A phenylalanine on one strand of PhnB, a protein from Pseudomonadota, is the landmark of the site considered here. Around it lie histidines, tyrosines and methionines, with loops and short helices at the margin. The binder is an 88-residue minibinder that lays its second and third helices across this surface. All structures are predicted, and every judgement of binding comes from computation on those models rather than from measurement.

The target sequence, which may be one domain of the protein, is: MNPYLNFNGNCREALSHYQQVLGAKLLFQHTWAESPMADQMPEGQGDAIMHATLQFPDGSLLMAADYPPADFKPMQGFSLSVNAASVEEAERLFAGLSEGGVVTMPLEPTFWAERFGMCTDRFGTSWMVNCEMKAP

The binder starts as: SRELRRLLREYREQLDEIEEDADEIEEEGLVKSEEDEGYMQVVRVLIELVRDMIEYYEENPGASPRMVRIRLGMKIYAMRVLNRKLRR

Each variant makes one or more replacements in the binder and is compared with the working design, the best so far. Replacements are carried forward only when a variant comes out ahead.

## Val42Phe

Val42, on the binder's second helix, rests against the target's Thr53. With Val42Phe, the variant comes out far behind in the prediction. No reliable binding pose emerges, so there are no new contacts to inspect, but an aromatic ring is plausibly too bulky here.

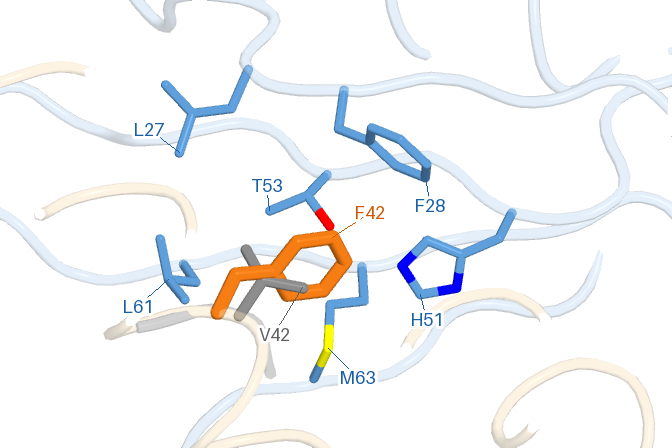
Val42Phe is shown near target Leu27, Phe28, His51 and Thr53, with the old side chain in gray, the new one in orange and target residues in blue. The close-ups each come from a single predicted structure, whose polar contacts are dashed; the text follows the consensus of the predictions, so the two can differ.

## Leu46Phe + Val81Leu

Leu46 of the second helix touches the target's Tyr4, His51 and Met63, while Val81 of the third touches Phe28 and His30. The prediction puts Leu46Phe + Val81Leu far behind. Phe46 keeps the same partners, Leu81 loses Phe28, and binder Ile70 gains target Met37. Either larger side chain could disturb the fit, and their effects cannot be separated.

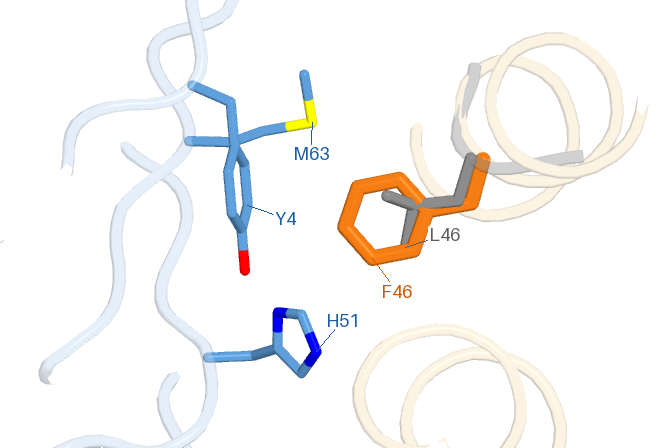
Leu46Phe is shown with target Tyr4, His51 and Met63.

## Lys75Arg + Tyr77His

Both replacements fall on the third helix. Lys75 lies against the target's Tyr4; Tyr77 meets His30, Ser35, Pro36 and Met50 and hydrogen-bonds to the Glu34 backbone. Lys75Arg + Tyr77His comes out ahead in the prediction and becomes the working design.

Arg75 keeps Tyr4 and adds a hydrogen bond to target Tyr67. His77 gives up the Glu34 bond for one to His30, retaining its other partners. On the second helix, Tyr39 now reaches target Phe28 and Leu49 reaches Tyr4. Side chains that combine a flat face with hydrogen bonding may suit these polar aromatic neighbors, though neither replacement can be credited alone.

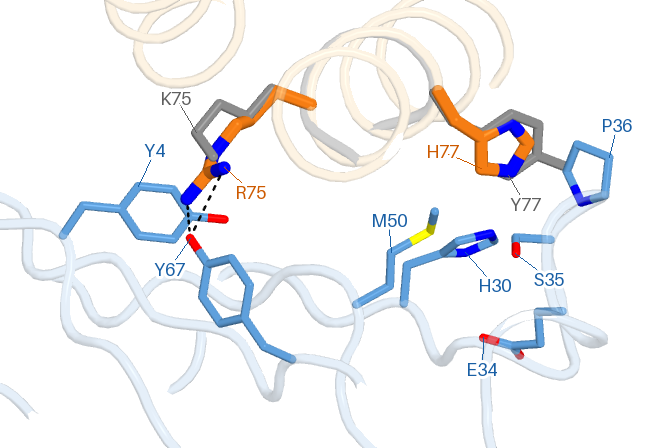
Lys75Arg and Tyr77His are shown among target Tyr4, His30, Glu34, Ser35, Pro36, Met50 and Tyr67.

## Val42Ile

Val42Ile adds one carbon to the valine beside the target's Thr53. This variant comes out ahead in the prediction, and Ile42 joins Arg75 and His77 in the working design. Isoleucine touches target Leu27 and Phe28 as well as Thr53, although binder Tyr39 loses Leu27 and Gln41 loses its hydrogen bond to the Gly59 backbone. The extra carbon probably fills a hydrophobic space too small for phenylalanine.

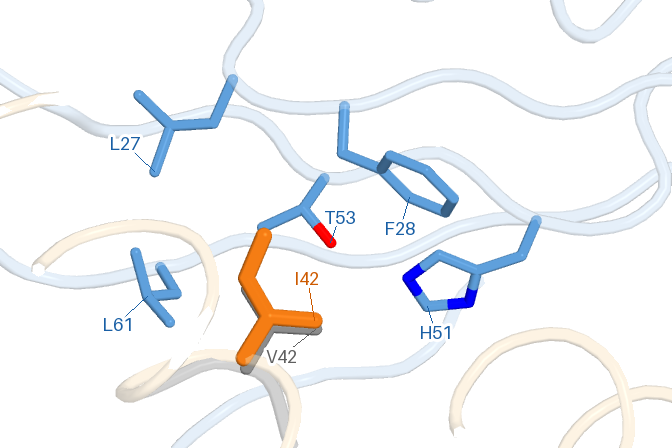
Val42Ile is shown with target Leu27, Phe28, His51, Thr53 and Leu61.

## Leu46Glu + Ala78Leu

Leu46 now lies against the target's His51 and Met63, and Ala78, on the third helix, also meets His51. Together, Leu46Glu + Ala78Leu fall far behind in the prediction. Glu46 only grazes the target, while Leu78 touches Phe28 and His51. Contacts shift along the third helix, where Met74 loses target Tyr67. A carboxylate in a largely nonpolar setting and crowding at position 78 are both possible causes.

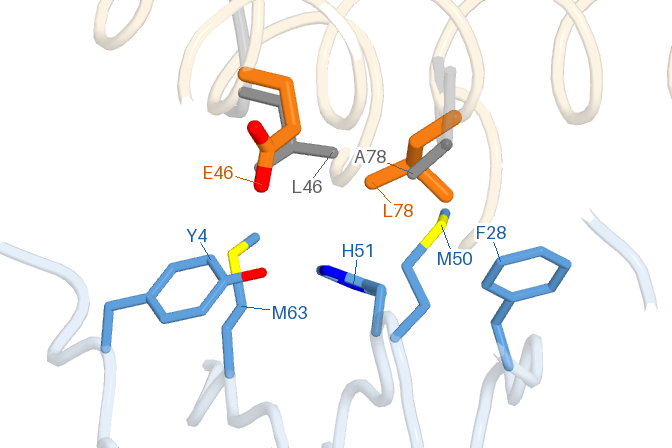
Leu46Glu and Ala78Leu are shown with target Tyr4, Phe28, Met50, His51 and Met63.

## Leu82Phe

Toward the end of the third helix, Leu82 touches the target's Phe28. Leu82Phe leaves the variant far behind in the prediction. The new ring reaches both Phe28 and His51, but binder Tyr39 loses Phe28 and Leu49 loses Tyr4. Its bulk may push the second helix out of its preferred seat.

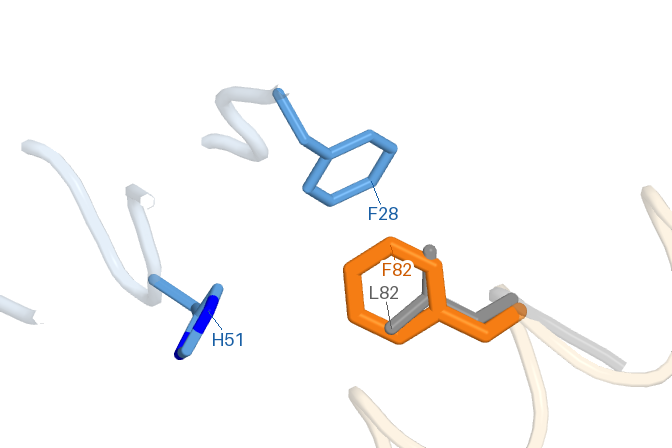
Leu82Phe is shown beside target Phe28 and His51.

## Ile70His + Val81Gln

Ile70, early in the third helix, meets the target's Gln40, Pro68 and Asp71; Val81 meets Phe28 and His30. In the prediction, Ile70His + Val81Gln comes out far behind. His70 adds hydrogen bonds to Gln40 and Asp71, while binder Arg66 loses its bond to Gln40. Gln81 loses Phe28, as Leu81 did. The new bonds may not repay the loss of hydrophobic packing, but the cost cannot be assigned to one position.

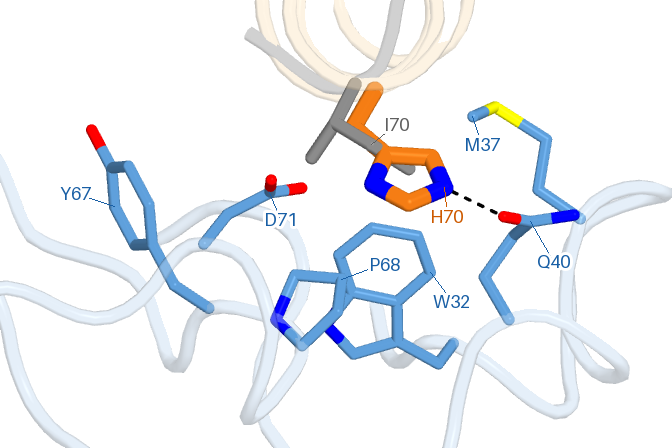
Ile70His is shown with target Trp32, Gln40, Pro68 and Asp71.

## Ile70Leu

Ile70Leu moves the branch of the side chain that touches the target's Gln40, Pro68 and Asp71. The variant comes out about level in the prediction, so Ile70 stays. Leucine keeps those partners and adds Trp32, while binder Arg66 again loses its Gln40 bond. Either aliphatic shape seems to serve.

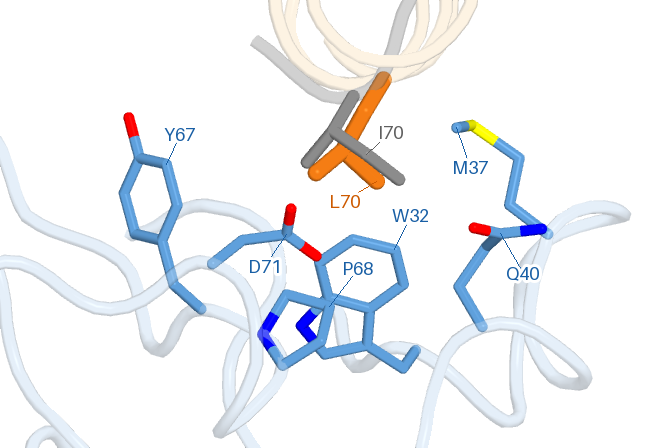
Ile70Leu is shown among target Trp32, Gln40, Pro68 and Asp71.

## Lys85Thr

Lys85, near the binder's C terminus, leans on the target's Phe28. After Lys85Thr, the prediction is essentially level and the lysine is retained. Threonine makes no consistent contact with the target, suggesting that this peripheral interaction contributes little.

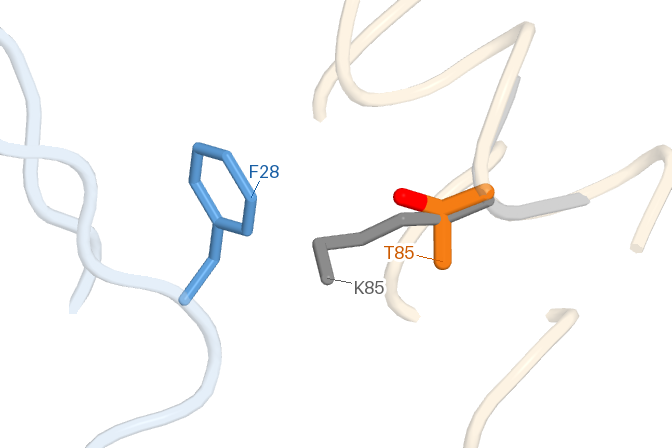
Lys85Thr is shown near target Phe28.

## Arg71Ile

Arg71 of the third helix sits close to another positive charge, the target's Lys73. Arg71Ile comes out behind in the prediction. Isoleucine removes the pairing of like charges and touches target Tyr67, so the contacts do not explain the decline. One possibility is that this position prefers a polar side chain.

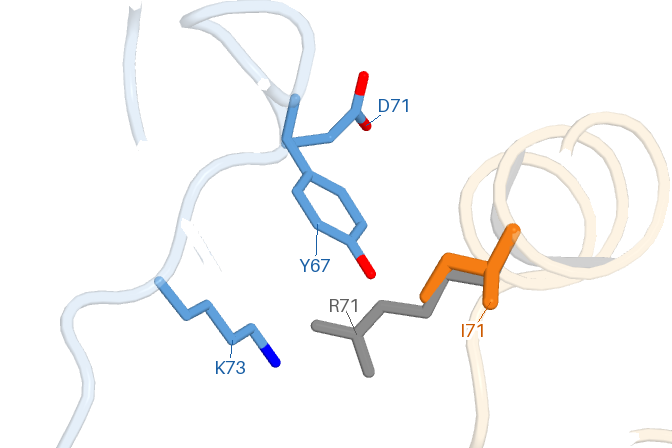
Arg71Ile is shown with target Tyr67, Asp71 and Lys73.

## Tyr39Met + Arg71Trp

Tyr39Met + Arg71Trp alters the tyrosine touching the target's Phe28 and the arginine near its Lys73. The pair finishes far behind in the prediction. Met39 has no lasting target contact, and Trp71 lies against Tyr67. The lost aromatic contact may matter, as may a second hydrophobic substitute for Arg71, but their shares are unknown.

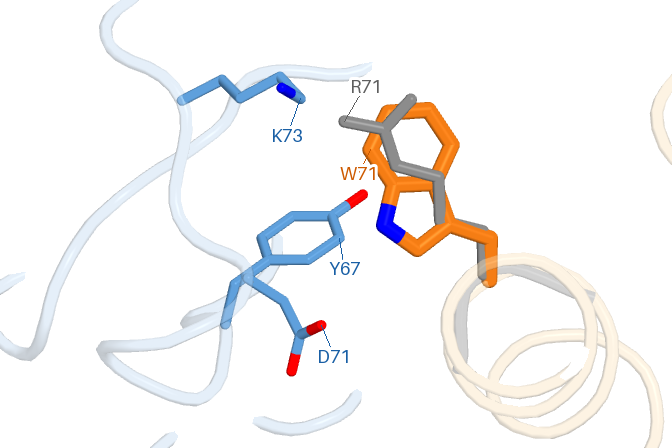
Arg71Trp is shown with target Tyr67, Asp71 and Lys73.

## Met74Ala

From the middle of the third helix, Met74 reaches the target's Trp32, Met50 and Tyr67. Shortening it by Met74Ala puts the variant far behind in the prediction. Alanine retains only Met50; binder Tyr39 also loses Phe28, and Arg66 its Gln40 bond. The long, flexible methionine probably fills a hydrophobic hollow that alanine leaves empty.

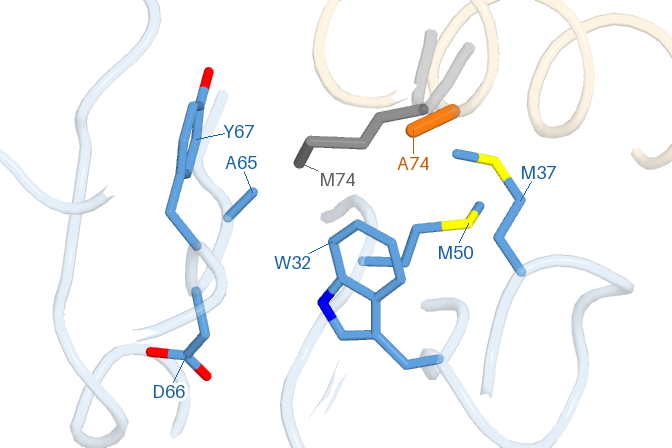
Met74Ala is shown among target Trp32, Met37, Met50 and Tyr67.

## Gly73Ala

Gly73, also on the third helix, makes only glancing contact with the target's Met37. Gly73Ala comes out roughly even in the prediction and is not carried forward. The added methyl group settles against Met37, so there appears to be room for it but little to gain.

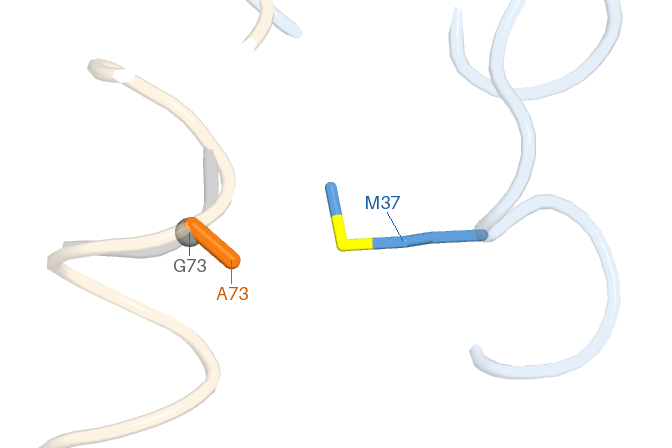
Gly73Ala is shown beside target Met37.

## Ile70Tyr

Ile70Tyr places a large ring where isoleucine meets the target's Gln40, Pro68 and Asp71. The prediction places this variant behind the working design. Tyr70 adds contact with Tyr67 and a hydrogen bond to Asp71, but binder Tyr39 loses Phe28 and Arg66 loses its Gln40 bond. Since Leu70 gave up that same bond without apparent cost, the ring's size or shape is the likelier cause.

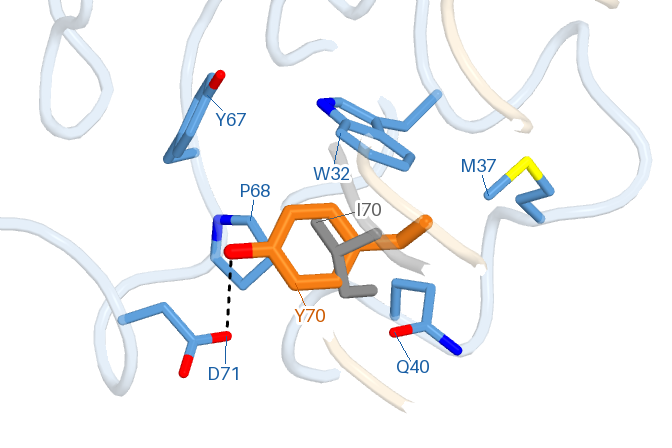
Ile70Tyr is shown with target Gln40, Tyr67, Pro68 and Asp71.

## Ile42Tyr + Val45Asn

On the second helix, Ile42 contacts the target's Leu27, Phe28 and Thr53, and Val45 contacts Asn2 and Met63. Ile42Tyr + Val45Asn comes out far behind in the prediction, with no dependable pose. The resemblance to Val42Phe suggests that a ring at position 42 could be sufficient cause, although the polar Asn45 may contribute.

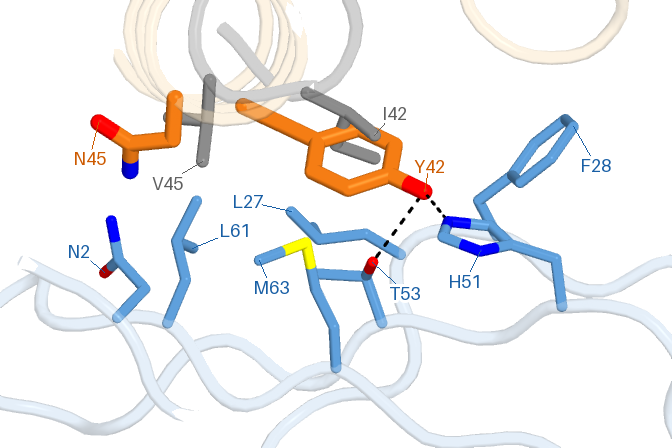
Ile42Tyr and Val45Asn are shown near target Asn2, Leu27, Phe28, Thr53 and Met63.

## Arg69Tyr + Val81Ile

Arg69, on the third helix, just brushes the target's Met37, while Val81 touches Phe28 and His30. With Arg69Tyr + Val81Ile the prediction stays about level, and neither is adopted. Tyr69 meets Met37 and Gln40. Binder His77 gains Met37 but loses Ser35, Met50 and its hydrogen bond to His30, so gains and losses may cancel. Unlike leucine and glutamine, Ile81 keeps Phe28, perhaps because it shares valine's branching at the beta carbon.

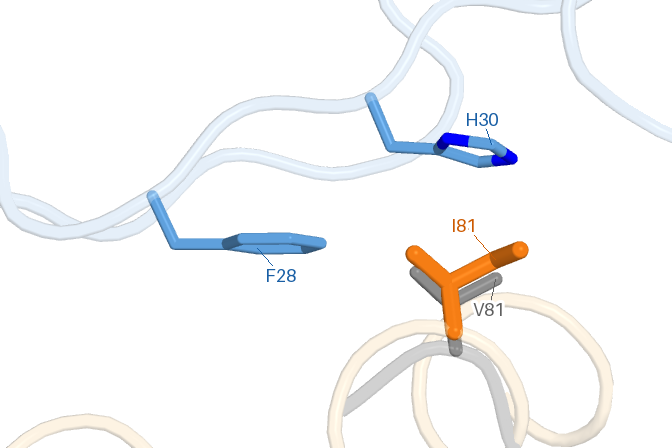
Val81Ile is shown with target Phe28 and His30.

## Tyr39Phe + Arg69Lys

Tyr39 rests on the target's Phe28, and Arg69 skims Met37. Tyr39Phe + Arg69Lys draws level in the prediction, leaving the working design unchanged. Phe39 preserves the Phe28 contact, and Lys69 remains as marginal as arginine. The hydroxyl group at position 39 therefore seems dispensable.

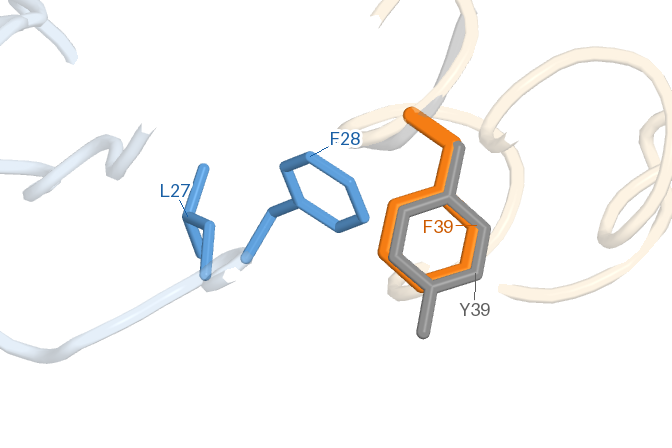
Tyr39Phe is shown with target Leu27 and Phe28.

## Met74Tyr + Leu82Ile

Met74 sits among the target's Trp32, Met50 and Tyr67, and Leu82 against Phe28. Met74Tyr + Leu82Ile ends far behind in the prediction. Tyr74 hydrogen-bonds to Tyr4 and touches Trp32, Met37, Met50 and Ala65, but loses Tyr67; binder Arg66 loses its Gln40 bond. Ile82 still meets Phe28. A rigid ring may fit the hollow less well than methionine, though a cost from Ile82 cannot be excluded.

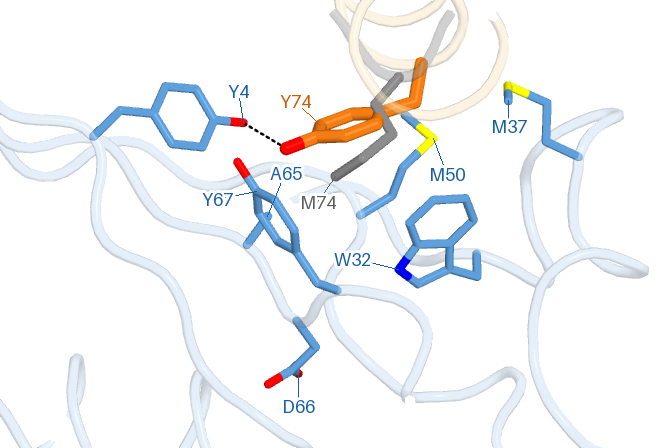
Met74Tyr is shown among target Tyr4, Trp32, Met37, Met50, Ala65 and Tyr67.

## The resulting design

The best design overall carries Val42Ile + Lys75Arg + Tyr77His. It comes out far ahead of the starting design in the prediction, and its interface is modelled with confidence.

Its sequence is: SRELRRLLREYREQLDEIEEDADEIEEEGLVKSEEDEGYMQIVRVLIELVRDMIEYYEENPGASPRMVRIRLGMRIHAMRVLNRKLRR

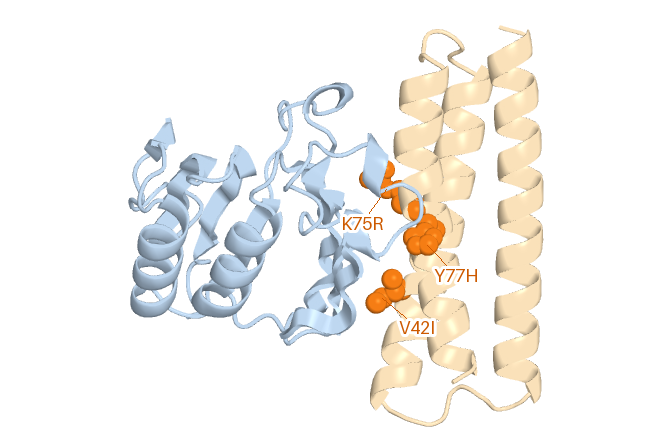
The whole final complex is shown with the target in pale blue, the binder in pale orange and the side chains that differ from the start as orange spheres.

## What the predictions favor

Against the strands of PhnB, the predictions favor closely fitted aliphatic side chains. Binder position 42 does best with isoleucine, facing target Leu27, Phe28 and Thr53. Leu82 and a beta-branched residue at 81 suit Phe28, as does tyrosine or phenylalanine at 39. Val45, Leu46 and Ala78 cover the area around target Met63 and His51, though they were varied only in combination.

On the third helix, methionine is favored at 74, among target Trp32, Met50 and Tyr67, and isoleucine or leucine at 70. Arg75 and His77 are favored as a pair, hydrogen-bonding to target Tyr67 and His30. Binder positions 69, 73 and 85 appear tolerant of the changes tried.

The predictions discourage aromatic rings at binder positions 42, 70 and 82, shortening Met74, and exchanging Arg71 for a hydrophobic residue despite the nearby positive charge. Variants with polar substitutes at 45, 46 or 81 also fall behind, always alongside a second replacement. Added contacts alone do not improve predicted binding here; the models favor side chains that fill the available space without disturbing their neighbors.